Substitutions in a minibinder directed at an Acinetobacter type IV pilin

The surface that the binder covers is a set of strands and their flanking loops on a type IV pilin protein from an unclassified Acinetobacter. The strands offer nonpolar side chains among polar and charged ones, while the loops supply aspartates, hydroxyl groups and exposed backbone. The 75-residue minibinder meets this surface with its first two helices and the loop after each. All structures and outcomes here are computed predictions, not experimental measurements.

Target sequence: MKKSQLRAAQNDLVALSLVFENYYQRNLSYPNVDYADTNALIASTAFPQWSPSKKEIFEFSSAKVNAGKGYELLATAKSSSNLNGCILKITNTNTRTATTSCEGKTSW

Starting binder sequence: SQDENLLRALREVFPETESPRVFVILAKIAKRMNFSSSLLRRIRRVIEEELRRLERRQGTEDEEVFRELEEIFSQ

The predicted pose of the binder on its target:
């Protein structure tokens, strides 16, 4: 159960990172705005084909880096889940980290 | 405990970030989790401590981020 939820969130983050890379190819910048939650990401016209596989487990967000020269994408487990405290991250340099509550791994 | 898991996660994420915006984003998410006032004060303290560490590492001061954090935690 936890492994499949983690794998789904990791896949959703990778898909989101590819959408951000496609945005860069079109605009010569990553988005120079934050998207604070999943609904903001889904509602954005900049990412028309991205949605997470399971909204009830993880909240997705993005933070701009250096005025659109980079990004950090997060999947934060909701407090009601059995993965509370798990935060998955991927960056524009393909750094992939996880907190201890993501089943003890610190990267993915 | 569940409270300690989140606080530990924040202390694990923040040293790895280059973006002060991550602090605002995680504060907003924490507010939506309907935590007790005492837990939110602890979360706020961790966020502010780690943001100051980031500012020292980068040689920056970002009063806008602190203002946004004040707005988030004041309700």
């Amino acid at each position: 159960m936890k492994k499949s939820q983690l794998r789904a969130a990791q896949n959703d983050l990778v898909a989101l990172s590819l959408v951000f890379e496609n945005y860069y190819q079109r605009n010569l910048s990553y988005p120079n705005v934050d998207y604070a939650d999943t609904n903001a990401l889904i509602a954005s016209t900049a990412f028309p084909q991205w949605s997470p596989s399971k909204k009830e487990i993880f909240e997705f967000s993005s933070a701009k880096v250096n005025a659109g020269k980079g990004y950090e994408l997060l999947a934060t487990a909701k407090s009601s889940s059995n993965l509370n405290g798990c935060i998955l991250k991927i960056t524009n340099t393909n750094t992939r980290t996880a907190t201890t509550s993501c089943e003890g791994k610190t990267s993915w | 405990s569940q409270d300690e898991n989140l606080l530990r996660a924040l202390r694990e994420v923040f040293p790895e970030t280059e973006s002060p915006r991550v602090f605002v984003i995680l504060a907003k998410i924490a507010k939506r989790m309907n935590f007790s006032s005492s837990l939110l004060r602890r979360i706020r303290r961790v966020i502010e401590e780690e943001l100051r560490r980031l500012e020292r590492r980068q040689g920056t001061e970002d009063e806008e981020v602190f203002r946004e954090l004040e707005e988030i935690f004041s309700q």

Each mutant is made from, and compared with, the incumbent, meaning the best design so far. All substitutions are in the binder.

Asn5Ala comes out far ahead of the starting design in the prediction. In helix 1, asparagine only grazes target Asn84, Gly85 and Ser101, whereas alanine rests against Asn84, and binder Arg21 gains contact with target Ala63. A small, helix-favoring residue may seat better beside this loop. The mutant becomes the incumbent.

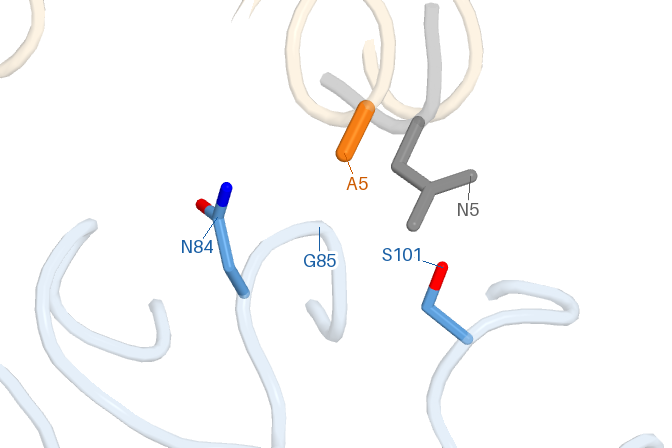
Asn5Ala, with the old side chain in gray, the new one in orange, and target Asn84, Gly85 and Ser101 in blue. The close-ups each come from a single predicted structure, whose polar contacts are dashed; the description keeps to bonds found in a majority of the models.

Met33Glu is expected to be a much stronger binder and is also carried forward. In the loop after helix 2, methionine lies against target Lys78 and Ser79; glutamate instead hydrogen-bonds to the backbone and side chain of Ser79. This polar edge apparently suits a hydrogen-bond acceptor, enough to outweigh lost packing between binder Leu26 and target Ile87.

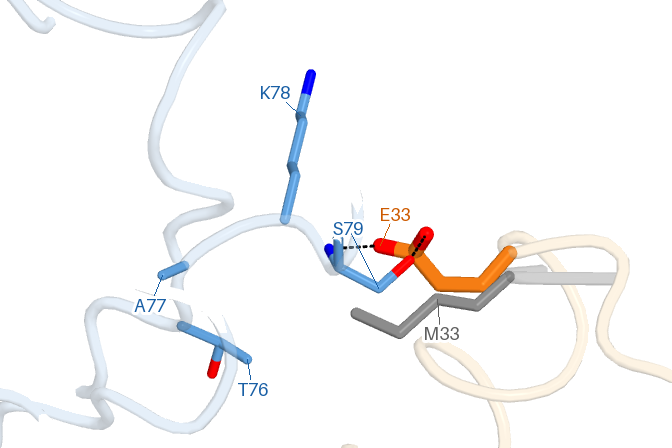
Met33Glu beside target Thr76, Ala77, Lys78 and Ser79.

Glu16Ile is less likely to bind, by the model, and is not kept. At the end of helix 1, isoleucine preserves the backbone hydrogen bond to target Lys89 and adds packing against target Thr97, so the contacts do not explain the decline.

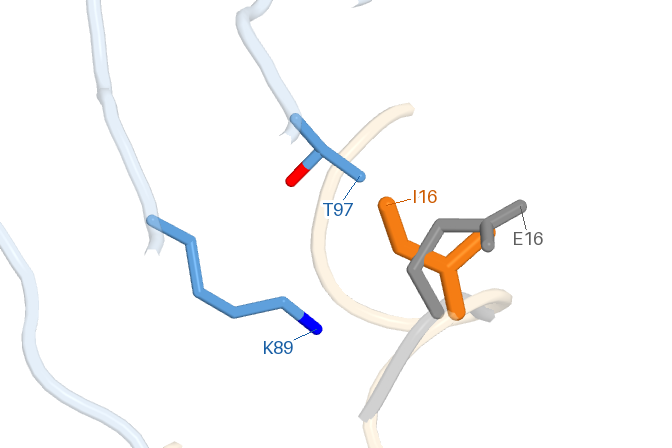
Glu16Ile with target Lys89 and Thr97.

Leu6Met + Glu12Phe is predicted to be very damaging. In the incumbent's helix 1, Leu6 skims target Asn84 and Gly85, while Glu12 lies against target Thr99 and Thr100 and hydrogen-bonds to the latter's backbone and side chain. The mutant cannot be placed reliably on the target. A phenyl ring cannot form those bonds, a plausible cause, although the two substitutions are not separated.

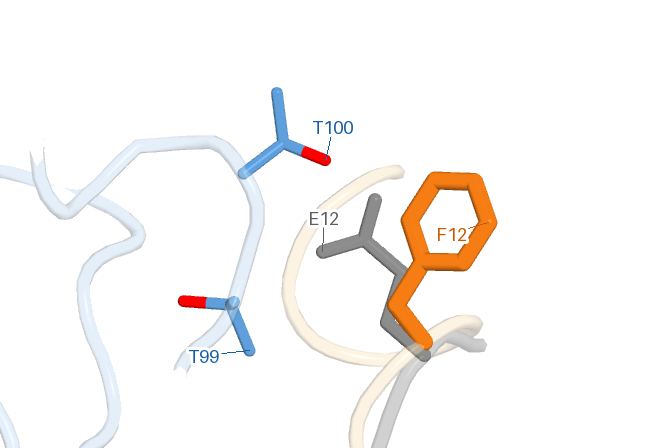
Glu12Phe laid onto the earlier design's pose, near target Thr99 and Thr100.

Val13Met falls far behind in the prediction. Either side chain at this helix 1 position contacts target Ile87, but binder Arg32 loses its packing against target Asp37. The longer methionine may fit poorly in a space suited to valine and shift the binder.

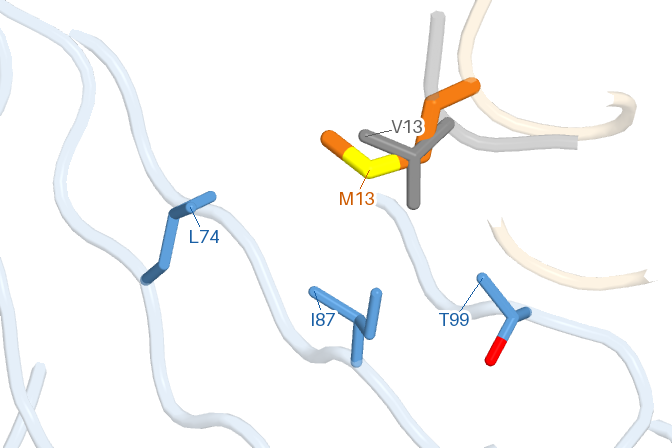
Val13Met among target Leu74, Ile87 and Thr99.

With Ile25His, the model finds binding much less likely. Isoleucine in helix 2 sits against target Asp34, Ala36 and Ala63, and the mutant has no dependable bound arrangement. A polar, planar ring probably suits these alanines less well than an aliphatic side chain does.

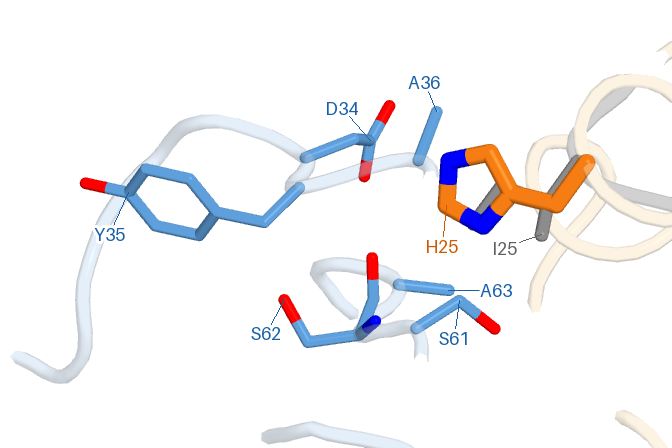
Ile25His with target Asp34 to Ala36 and Ser61 to Ala63.

Glu12Arg + Lys28Tyr is expected to bind far more weakly. Lys28 in helix 2 only brushes target Ala36, whereas Glu12 is hydrogen-bonded to target Thr100. The mutant's placement is uncertain. Losing the glutamate seems the likelier cause, but this pair alone cannot establish that.

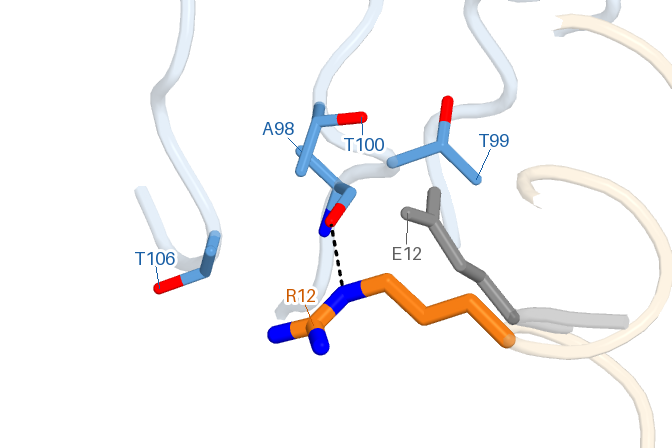
Glu12Arg near target Ala98, Thr99, Thr100 and Thr106.

Glu12Leu alone is predicted to be severely damaging, and again leaves the binder's position unresolved. Leucine could offer packing to target Thr99 and Thr100 but no side-chain hydrogen bonds, which suggests that the carboxylate is what matters here.

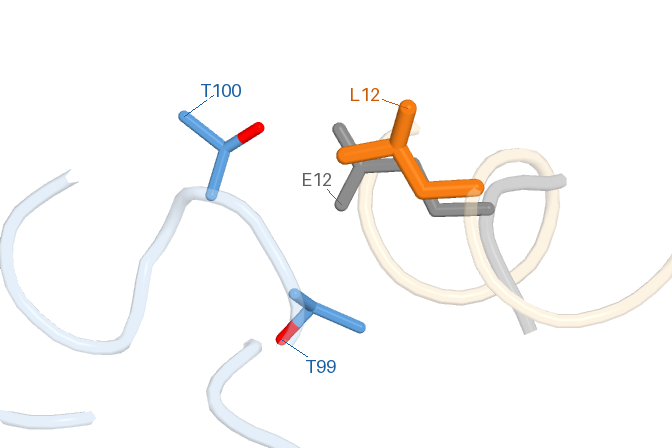
Glu12Leu superimposed on the earlier design's pose, with target Thr99 and Thr100.

Phe35Thr is predicted to be tolerated, coming out about level with the incumbent, which stays. Phenylalanine, in the loop after helix 2, leans on target Ser79; threonine makes no lasting contact. Binder Leu26 and Glu33 gain packing against target Ile87 and Lys78 respectively, while binder Ile25 loses target Ala36. The ring appears dispensable, perhaps because these shifts compensate.

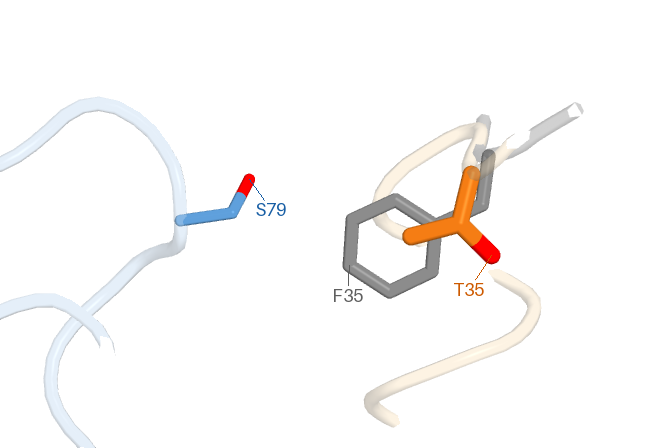
Phe35Thr next to target Ser79.

Glu12Ala + Arg32Phe comes out far behind in the prediction, with no trustworthy placement. In the incumbent, Arg32 of helix 2 hydrogen-bonds to the backbone of target Ala36 and lies against target Asp37 in a salt bridge. The new side chains can reproduce neither these polar links nor those to target Thr100, so either loss may contribute.

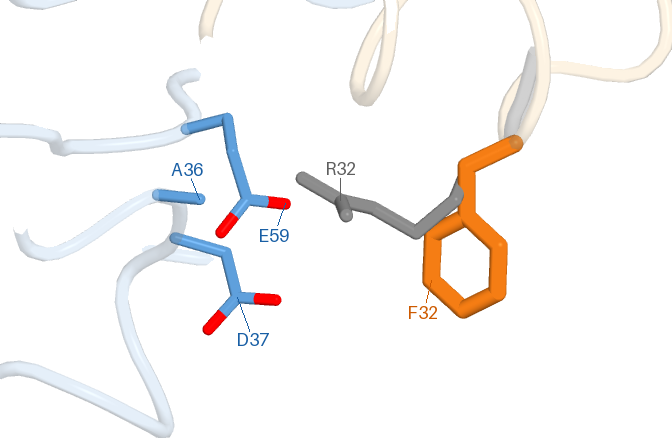
Arg32Phe laid onto the earlier design's pose, with target Ala36, Asp37 and Glu59.

Glu16Asp is expected to be a weaker binder. The backbone hydrogen bond to target Lys89 gives way to a glancing contact, and binder Glu12 loses packing against target Thr100. Charge alone is evidently insufficient. Aspartate and isoleucine both favor helices less than glutamate does, which could account for both results at this position.

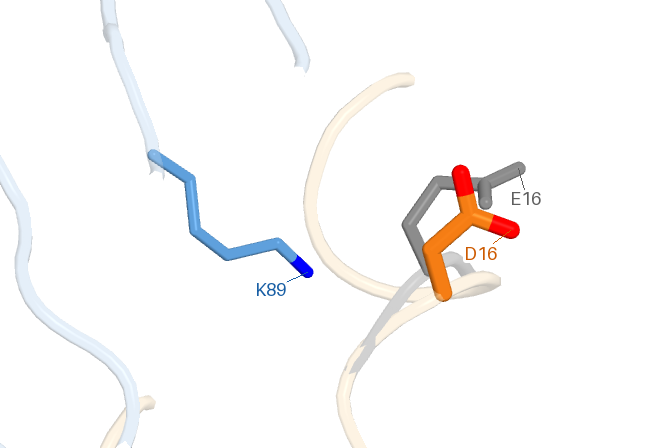
Glu16Asp beside target Lys89.

Arg8Leu trails the incumbent in the prediction. Arginine in helix 1 makes marginal contact with target Thr100 and Ser101, and leucine has no consistent partner. So small a contact change explains little, though a polar residue may better suit this rim position.

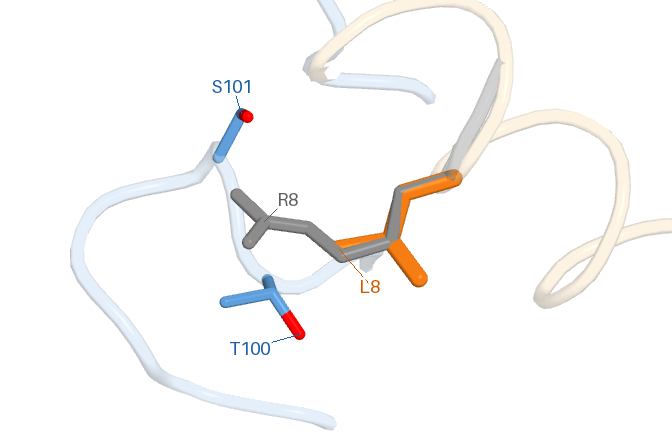
Arg8Leu with target Thr100 and Ser101.

Glu12Arg by itself is far less likely to bind, by the model, and yields no reliable pose. Arginine brings a longer, positive hydrogen-bond donor where glutamate offers acceptors to target Thr100, probably a poor match. This substitution is thus enough for a large decline without Lys28Tyr.

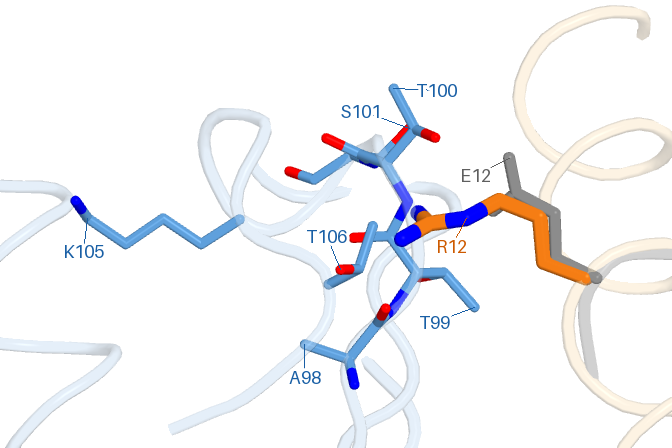
Glu12Arg overlaid on the earlier design's pose, near target Ala98 to Ser101, Lys105 and Thr106.

Glu18Gln + Arg32Gln is predicted to be damaging. Position 18, in the loop between the helices, keeps its backbone hydrogen bond to target Glu72. Gln32 hydrogen-bonds to target Asp37 but lacks arginine's salt bridge, packing and bond to target Ala36. These losses point toward position 32, although neither substitution is tested alone.

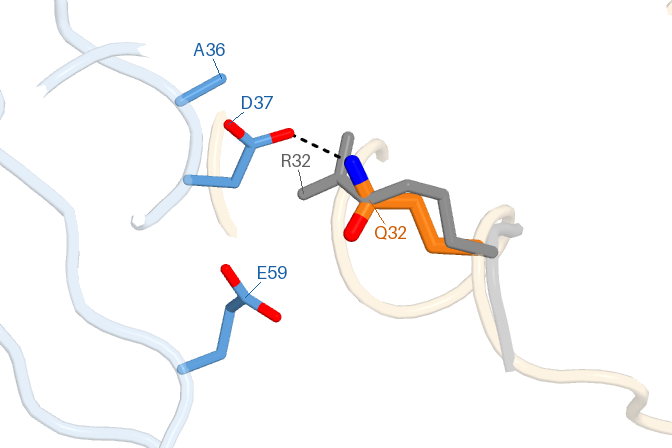
Arg32Gln with target Ala36, Asp37 and Glu59.

For Arg8Tyr + Glu12His, much weaker binding is expected. Both original residues face the target loop around Thr100, and the mutant cannot be positioned with confidence. The result matches the other replacements of Glu12, leaving the effect of tyrosine unknown.

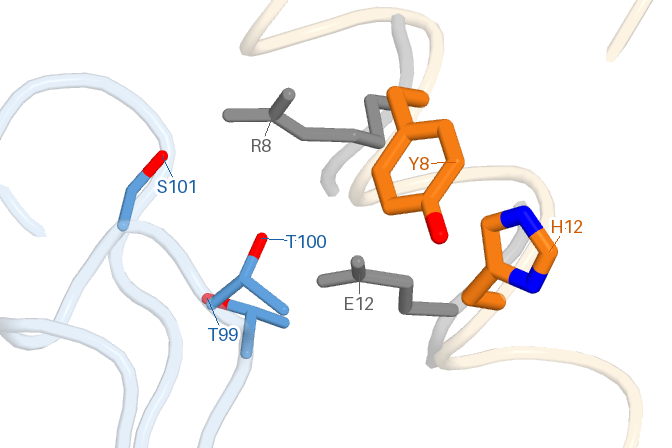
Arg8Tyr and Glu12His beside target Thr99, Thr100 and Ser101.

Ala9Gly + Ala30Tyr is predicted to be advantageous and becomes the incumbent. In helix 1, alanine's packing against target Gly85, Ile87 and Thr99 fades to light contact with glycine. In helix 2, tyrosine reaches target Thr76, where alanine has no stable contact. Binder Leu26 also gains Thr76, and binder Glu18 meets target Val65 while approaching the like-charged target Glu72, which loses its hydrogen bond to binder Thr17. Added packing around Thr76 may outweigh the losses, but neither substitution can be credited alone.

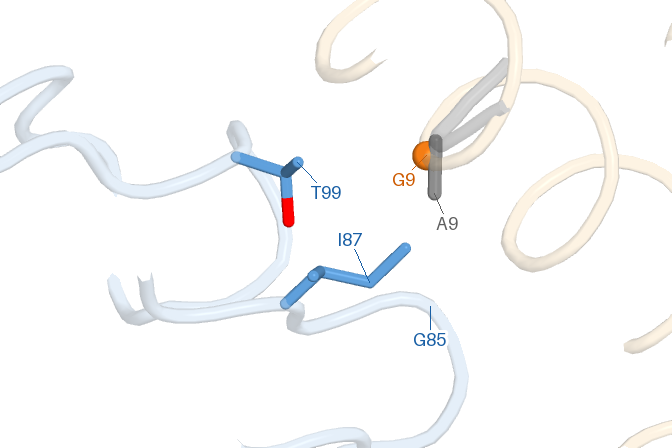
Ala9Gly with target Gly85, Ile87 and Thr99.

The best design overall carries Asn5Ala + Ala9Gly + Ala30Tyr + Met33Glu. It comes out far ahead of the start in the prediction, and its interface is modelled with confidence.

Final binder sequence: SQDEALLRGLREVFPETESPRVFVILAKIYKRENFSSSLLRRIRRVIEEELRRLERRQGTEDEEVFRELEEIFSQ

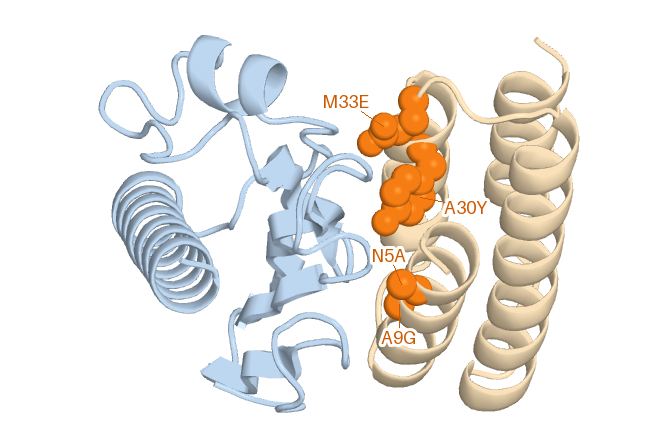
The final complex, with the target in pale blue, the binder in pale orange and side chains that differ from the start as orange spheres.

Against this target, the predictions favor an aliphatic center bordered by polar anchors. Binder Val13 and Ile25 supply compact nonpolar packing at target Ile87 and Ala63, with binder Val22 and Leu26, not varied here, covering target Leu74. The favored anchors are glutamate at binder position 12 for target Thr100, glutamate at 33 for target Ser79 and, on evidence from paired substitutions only, arginine at 32 for target Asp37. The predictions also prefer binder Ala5, Arg8 and Glu16, and Gly9 together with Tyr30, while position 35 accepts threonine. They disfavor methionine at 13, histidine at 25 and, most consistently, replacing Glu12.